The target is 2-iminobutanoate/2-iminopropanoate deaminase.

Target sequence: MNEAIKTEKAPKAVGAYSQAIKAGGYLYTSGQIPIDPKTGVFVEGGVEAQTKQVMENLKQVIQEAGLDFDDVIKTTIYILDMGDFAAVNKVYEQYFTKTLPARSCVGVASLPKGALVEIELVASYQNK

Starting nanobody, numbered sequentially rather than by an antibody scheme: DVQLVESGGGLVQAGGSLRLSCAASGFTFPIIAEYWGRQAPGKGREWVSGIWADLGQAAYASSVKGRFTISRDNAKNTLYLQMNNLKPEDTALYYCARSVMIRHRVKHYWGQGTQVTVSS

Computed backbone of the complex, before any changes:
């Protein structure tokens, strides 16, 4: 059926979810928060440091699935404070160098464990 | 101003038990998580167990799962680590840590540690 992706190089799933699911020629990731997989805690610092760790976590998940950021077709960015959008975008954009994915960015009332940013993505196996 | 003070370490024979305590004081910012880590001689620091502040979920390193239990006494502002079926490999300096949110920035605080020595 659907294939779950699992890697120790990103924060382990500790509840009723997978790090990503492969289905129908696509990969769907869980949202990532800025947990450093080596320490099990949030990275020290503010929203730029958190965004970097989130993107690195996503990188490890999609690489485990045999994909890279060039395969990403959709991202969704959840931000606690929309005043941080420019700072989040500055880090986020460094991961995309070709066709940019579709993107939603929304402000939310809260995020898991008090994170400042959470990002999920969808990627395609169409070029594989 | 903030303090984390560990206690309860010592020398114990393999198969024995110890309970570590970590008393916290001076913290006024929201807590993200509380943890135990350890450092064995000649090795790097290893995360052992933690409790997230939001739902109180506990998590354990695979090397201690089933043998160690983390818990918290909110009235005493104290974190505990119950260590059962201790092995020589558990010999290490055990320290507690606390992650807090200060004005949209995460900061970690660490205690000085308490020594646990497990003899065969």
């Amino acid at each position: 059926m659907n294939e779950a992706i699992k890697t120790e190089k990103a924060p382990k799933a500790v509840g009723a979810y997978s790090q990503a699911i492969k289905a129908g020629g696509y990969l769907y990731t869980s949202g990532q928060i800025p947990i450093d997989p080596k320490t099990g805690v949030f990275v020290e610092g503010g929203v730029e440091a958190q965004t970097k760790q989130v993107m690195e976590n996503l990188k490890q998940v999609i690489q485990e699935a045999g994909l890279d950021f060039d395969d990403v077709i959709k991202t969704t960015i959840y931000i606690l404070d929309m005043g941080d959008f420019a700072a989040v975008n500055k880090v986020y954009e460094q991961y995309f160098t070709k066709t940019l994915p579709a993107r939603s960015c929304v402000g939310v009332a809260s995020l898991p464990k008090g994170a400042l940013v959470e990002i999920e993505l969808v990627a395609s196996y169409q070029n594989k | 101003d903030v303090q984390l003070v560990e206690s309860g370490g010592g020398l114990v024979q393999a198969g024995g038990s110890l309970r570590l305590s970590c008393a916290a004081s001076g913290f006024t910012f929201p807590i993200i998580a509380e943890y135990w880590g350890r450092q064995a001689p000649g090795k790097g620091r290893e995360w052992v167990s933690g409790i997230w502040a939001d739902l109180g979920q506990a998590a354990y390193a695979s090397s201690v799962k089933g043998r160690f239990t983390i818990s918290r006494d909110n009235a005493k502002n104290t974190l505990y680590l119950q260590m059962n079926n201790l092995k020589p490999e558990d010999t290490a300096l055990y320290y507690c840590a606390r992650s807090v949110m200060i004005r949209h920035r995460v900061k970690h605080y660490w205690g000085q540690g308490t020594q646990v020595t497990v003899s065969s």

All structures and binding effects described here come from computation, not from measurement.

The first step is H104→K, in the binder's CDR3, and its predicted consequence is strengthened binding. The histidine rests against target L116, whereas the lysine forms salt bridges with target D81 and D84. A long, reliably charged side chain probably suits this acidic pair better than a shorter, mostly neutral ring. The K104 variant becomes the reference, the best design so far and the basis for further swaps.

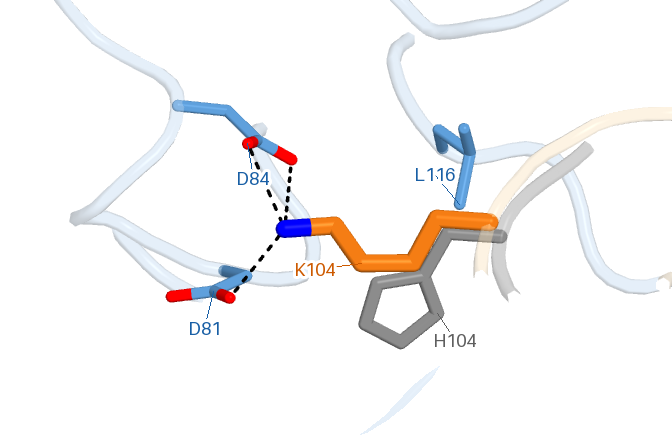
H104→K beside target D81, D84 and L116, with the old side chain in gray, the new one in orange and target residues in blue. Each close-up shows one of several predicted models, with close polar atoms joined by dashes; only those that persist from model to model count as bonds in the text.

It would seem that Y35→K + D54→N leaves predicted affinity lower than that of the reference. In CDR1, position 35 exchanges its packing against target V41 for a hydrogen bond to the backbone of target T39. In CDR2, D54 holds target K113 through packing, a salt bridge and a hydrogen bond to its backbone, while N54 only grazes it. Either loss could be responsible, and neither swap is kept.

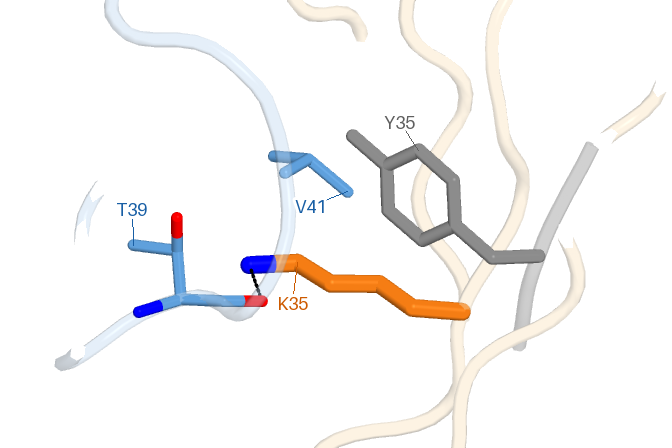
Y35→K, shown with target T39 and V41.

Following S99→D in CDR3, the nanobody is expected to bind more weakly. Serine has only marginal contact with target V41, and aspartate does little more than brush V41 and F42. Elsewhere, binder H108 loses its packing against V41. A carboxylate may be poorly accommodated beside these nonpolar residues and may disturb neighbouring contacts, so the reference retains S99.

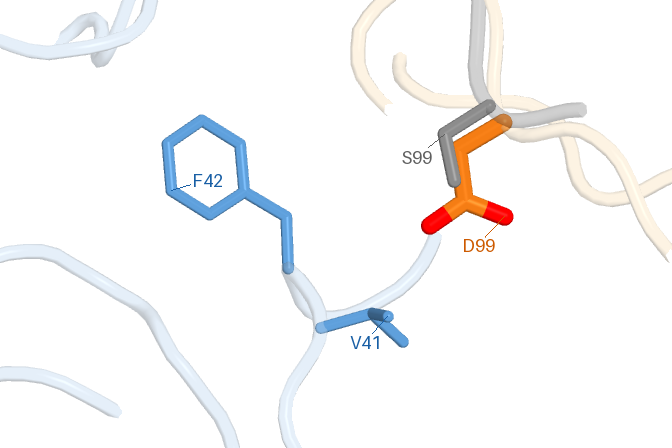
S99→D, shown with target V41 and F42.

For W52→P + R105→Y, the model output is severely impaired binding. In the reference, W52 of CDR2 lies against target I35, F42 and K113, and R105 of CDR3 against target G45. The variant cannot be placed reliably on the target, so its contacts are unknown. Replacing a broad aromatic surface with a backbone-constraining proline is a plausible cause, although the tyrosine may also contribute. Both swaps are discarded.

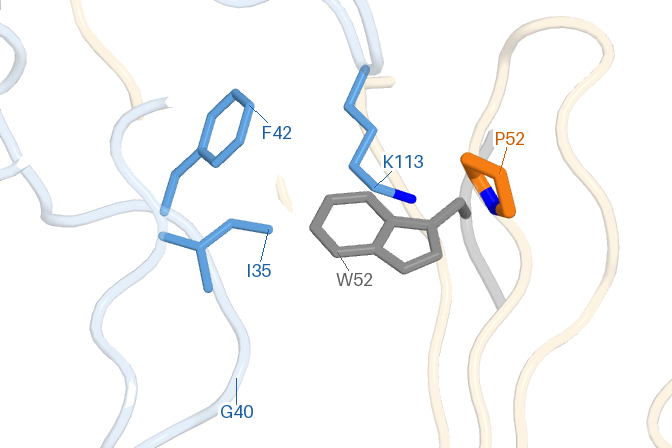
W52→P, shown with target I35, G40, F42 and K113.

The next swap is H108→W, and the binder's computed hold on the target becomes far looser. This CDR3 histidine packs against target V41 and E44 and hydrogen-bonds to the backbone of target F42. With tryptophan, no dependable bound arrangement emerges. The larger ring may be unable to fit while preserving that hydrogen bond, and H108 stays.

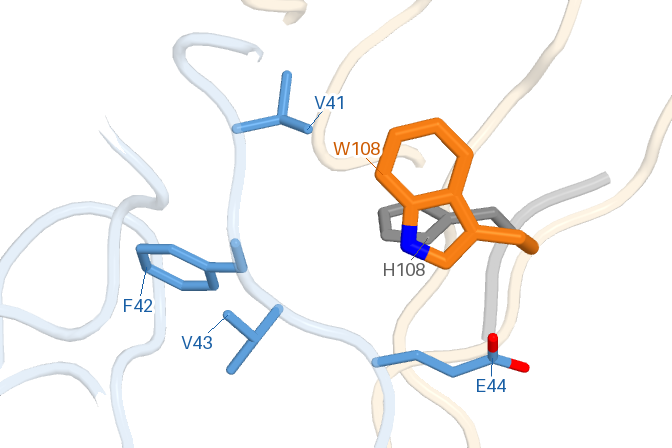
H108→W, shown with target V41, F42, V43 and E44.

The predicted consequence of K104→Q is weakened binding. Glutamine gives up the salt bridges to target D81 and D84 and settles against target L116, much as the starting histidine does. Since glutamine is fairly long and polar but uncharged, the comparison suggests that the benefit of lysine comes from its positive charge. The reference keeps K104.

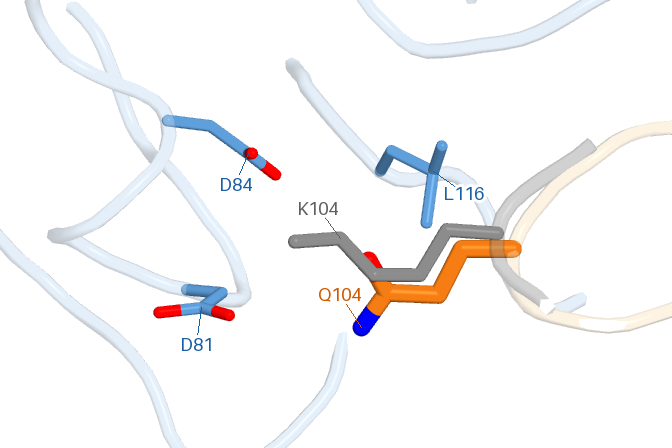
K104→Q, shown with target D81, D84 and L116.

It appears that I32→G + V106→Y leaves modelled affinity far lower. In the reference, I32 of CDR1 touches target F42, while V106 of CDR3 lies along target F42, V43 and E44 and shares a backbone-to-backbone hydrogen bond with target G45. The variant has no trustworthy position on the target. Glycine removes a nonpolar side chain and tyrosine may crowd a closely fitted site, but their effects cannot be separated. Neither is carried forward.

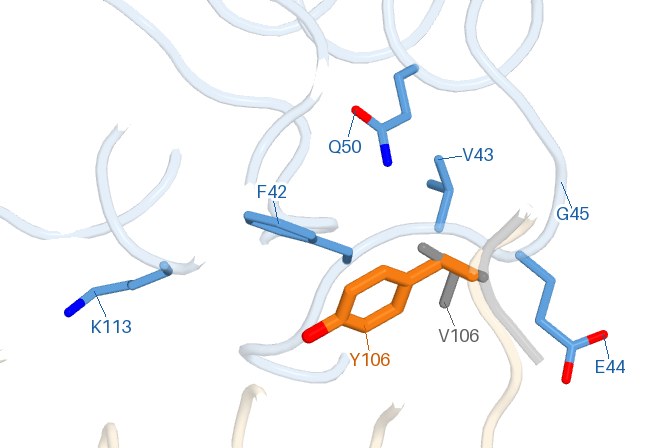
V106→Y, shown with target F42 to G45, Q50 and K113.

After K107→P, the nanobody is predicted to bind much more weakly. The lysine, in CDR3, forms a salt bridge with target E44, and the proline variant yields no credible complex. Beyond removing a charge, proline restricts the backbone between binder V106 and H108, both of which hydrogen-bond to the target. Distortion of this segment may therefore matter more than the missing salt bridge. K107 is retained.

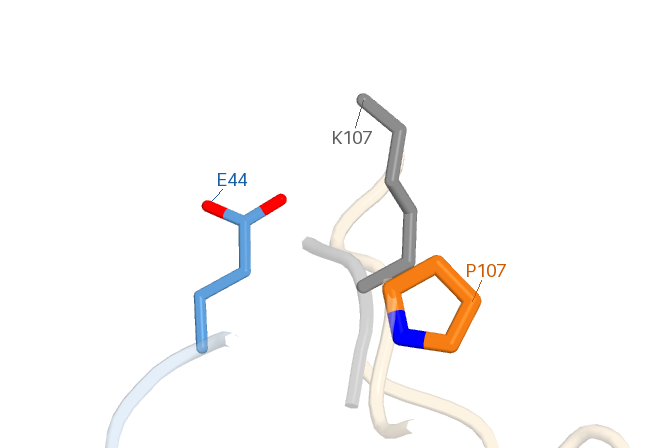
K107→P, shown with target E44.

Modelling Y35→F + D54→Q gives improved binding. F35 packs against target V41 as tyrosine does, which suggests that the hydroxyl is dispensable. Q54 forgoes the salt bridge to target K113 but keeps the packing and backbone hydrogen bond there, adding a hydrogen bond to the backbone of target L111 and contact with target P112. Meanwhile, binder H108 gains a backbone hydrogen bond to target E44, and binder K107 loses its salt bridge to that residue. The longer reach of glutamine is an attractive explanation, though neither swap is tested alone. Both enter the new reference alongside K104.

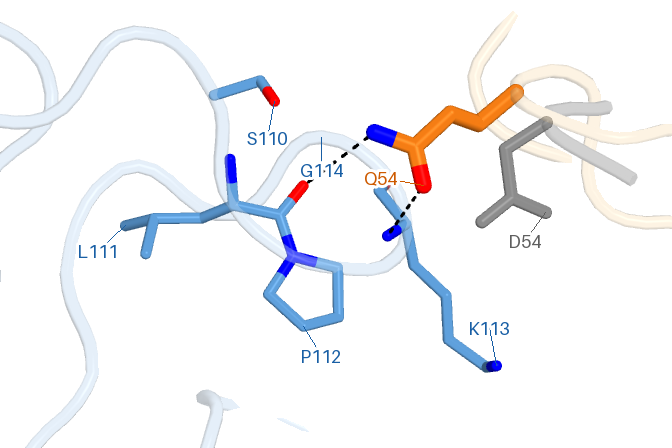
D54→Q, shown with the target loop from S110 to G114.

When the swap is V106→T, the predicted hold on the target is looser. Threonine preserves the backbone hydrogen bond with target G45 and the contact with E44, and it adds a hydrogen bond to target Q50, but packing against target F42 and V43 disappears. Because the two side chains are similar in shape, the result implies that nonpolar contact is worth more here than the added polar bond. V106 remains.

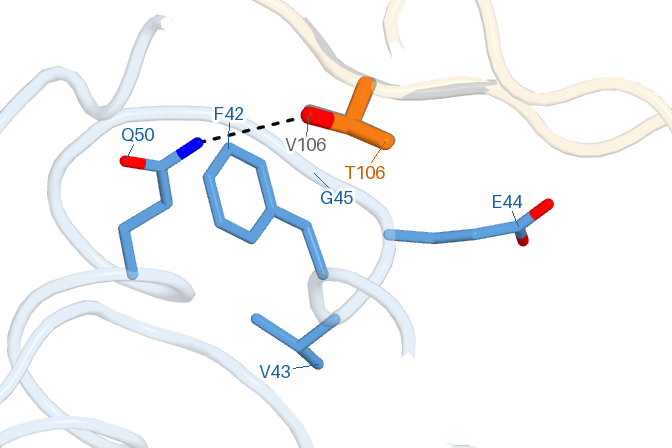
V106→T, shown with target F42 to G45 and Q50.

The computed consequence of Q57→E, in CDR2, is essentially preserved binding. Glutamine scarcely reaches target K113, whereas glutamate forms a salt bridge with it. The new pairing brings no clear advantage, perhaps because the attraction only offsets the cost of drawing two charged groups away from water. The reference continues with Q57.

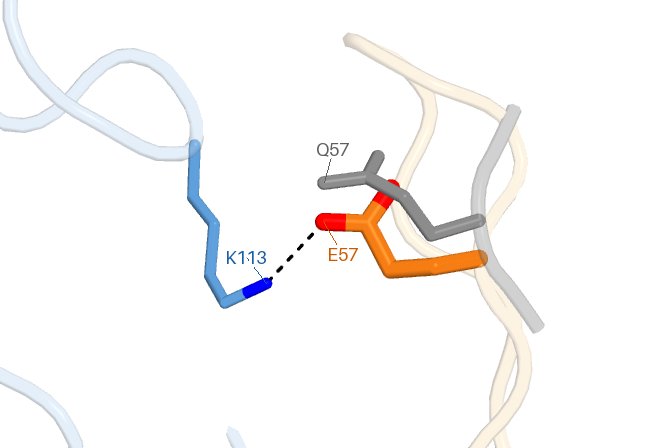
Q57→E, shown with target K113.

It would seem that K104→R + H108→R leaves expected affinity far lower. R104 still bridges target D81 and D84 and also packs against D81. R108 maintains the hydrogen bonds to target F42 and E44 but no longer rests on target V41. Further away, binder Q54 loses its contacts with target L111 and P112, and binder M101 leaves target L116, although binder W47 gains a hydrogen bond to the backbone of target T39. These scattered changes suggest that one or both arginines shift the binder on its site. The pair is rejected.

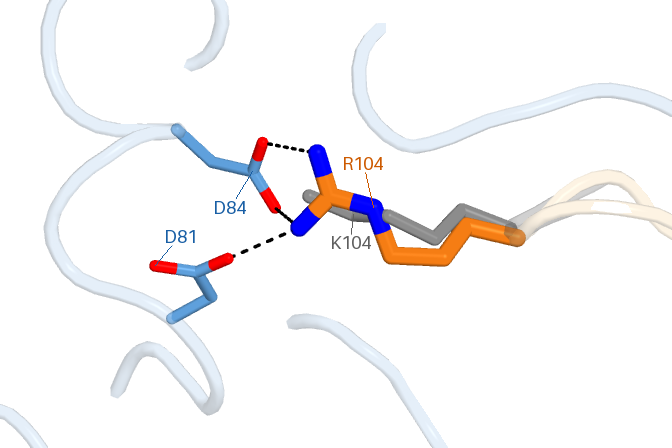
K104→R, shown with target D81 and D84.

Following S99→R + R105→K, the nanobody binds far more weakly in the prediction. In the reference, S99 lies just within reach of target V41, and R105 rests on target G45 and G46. The variant's placement is too uncertain for contacts to be assigned. Arginine might be too bulky at position 99, where a negative charge also fares badly, or lysine might cover the glycines less well. The step does not distinguish these possibilities, and the reference is unchanged.

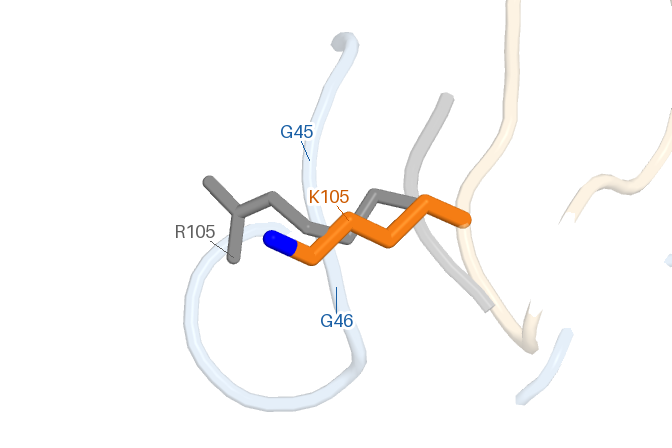
R105→K, shown with target G45 and G46.

For W52→D, the model reports greatly impaired binding. The packing of tryptophan against target I35, F42 and K113 dwindles to a faint contact with K113, and binder Q54 also stops packing against target P112 and K113. This single swap isolates position 52, as the earlier proline pair does not. The large ring appears both to supply nonpolar surface and to support its CDR2 neighbour, roles that a small acid cannot fill even near a lysine. W52 is kept.

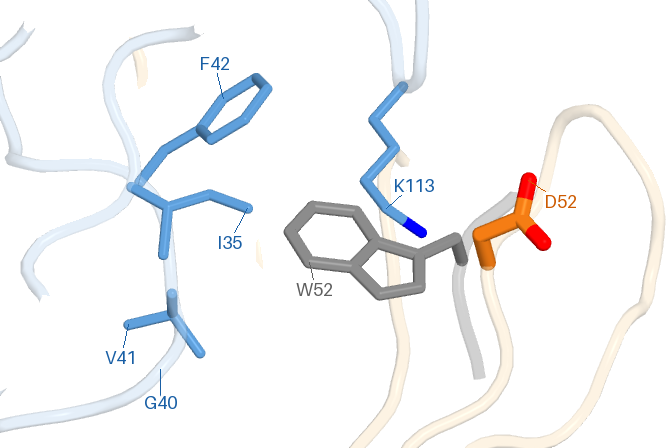
W52→D, shown with target I35, G40, V41, F42 and K113.

With the swap A33→L in CDR1, the binder's predicted hold on the target is tighter. Alanine makes no consistent contact with the target, while leucine reaches target V41, which binder F35 and H108 already touch. The longer aliphatic side chain probably fills unused space and extends this nonpolar patch. L33 joins the reference.

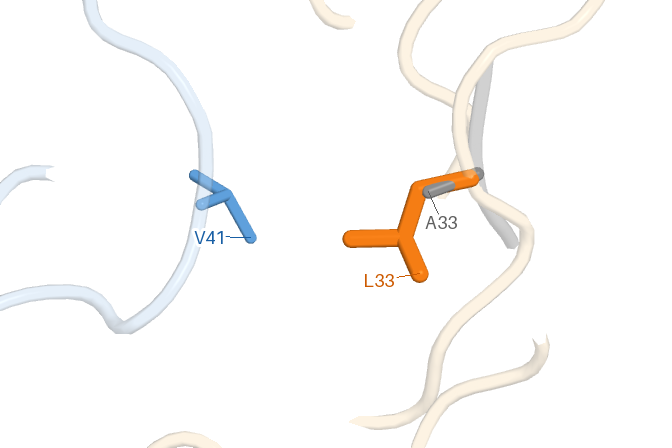
A33→L, shown with target V41.

The highest-ranked design in the series therefore carries A33→L + Y35→F + D54→Q + H104→K. It is predicted to bind far better than the starting nanobody, and its interface is modelled with confidence.

Final sequence: DVQLVESGGGLVQAGGSLRLSCAASGFTFPIILEFWGRQAPGKGREWVSGIWAQLGQAAYASSVKGRFTISRDNAKNTLYLQMNNLKPEDTALYYCARSVMIRKRVKHYWGQGTQVTVSS

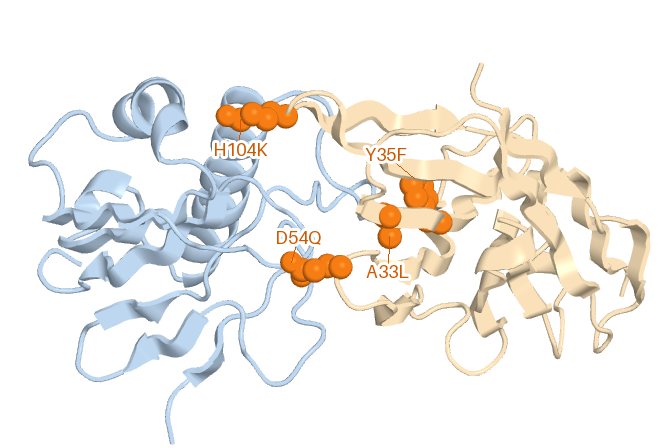
The whole final complex, with the target in pale blue, the binder in pale orange and the side chains that differ from the start as orange spheres.

Taken together, the predictions favor a binder that covers the target loop around V41 and F42 with well-fitted nonpolar side chains. Leucine at binder position 33 and phenylalanine at 35 meet V41, isoleucine at 32 meets F42, and tryptophan at 52 spans target I35, F42 and K113. In CDR3, the preferred residues are a compact, nonpolar valine at 106 and histidine at 108, which combine packing with hydrogen bonds along the same loop. Binder M101 and R105 add contact with target L116 and G45, respectively.

Around this core, the predictions favor lysine at binder position 104, facing target D81 and D84, and, at least in combination with F35, glutamine at 54, reaching the backbone of target L111 and K113. They disfavor a small acid in place of W52, a polar side chain at 106, proline at 107, larger residues at 108 and charge at 99, although the evidence on arginine at the last two positions comes only from paired swaps. An added salt bridge or hydrogen bond is not sufficient in itself, and on this target it is not predicted to repay the loss of packing against V41 or F42.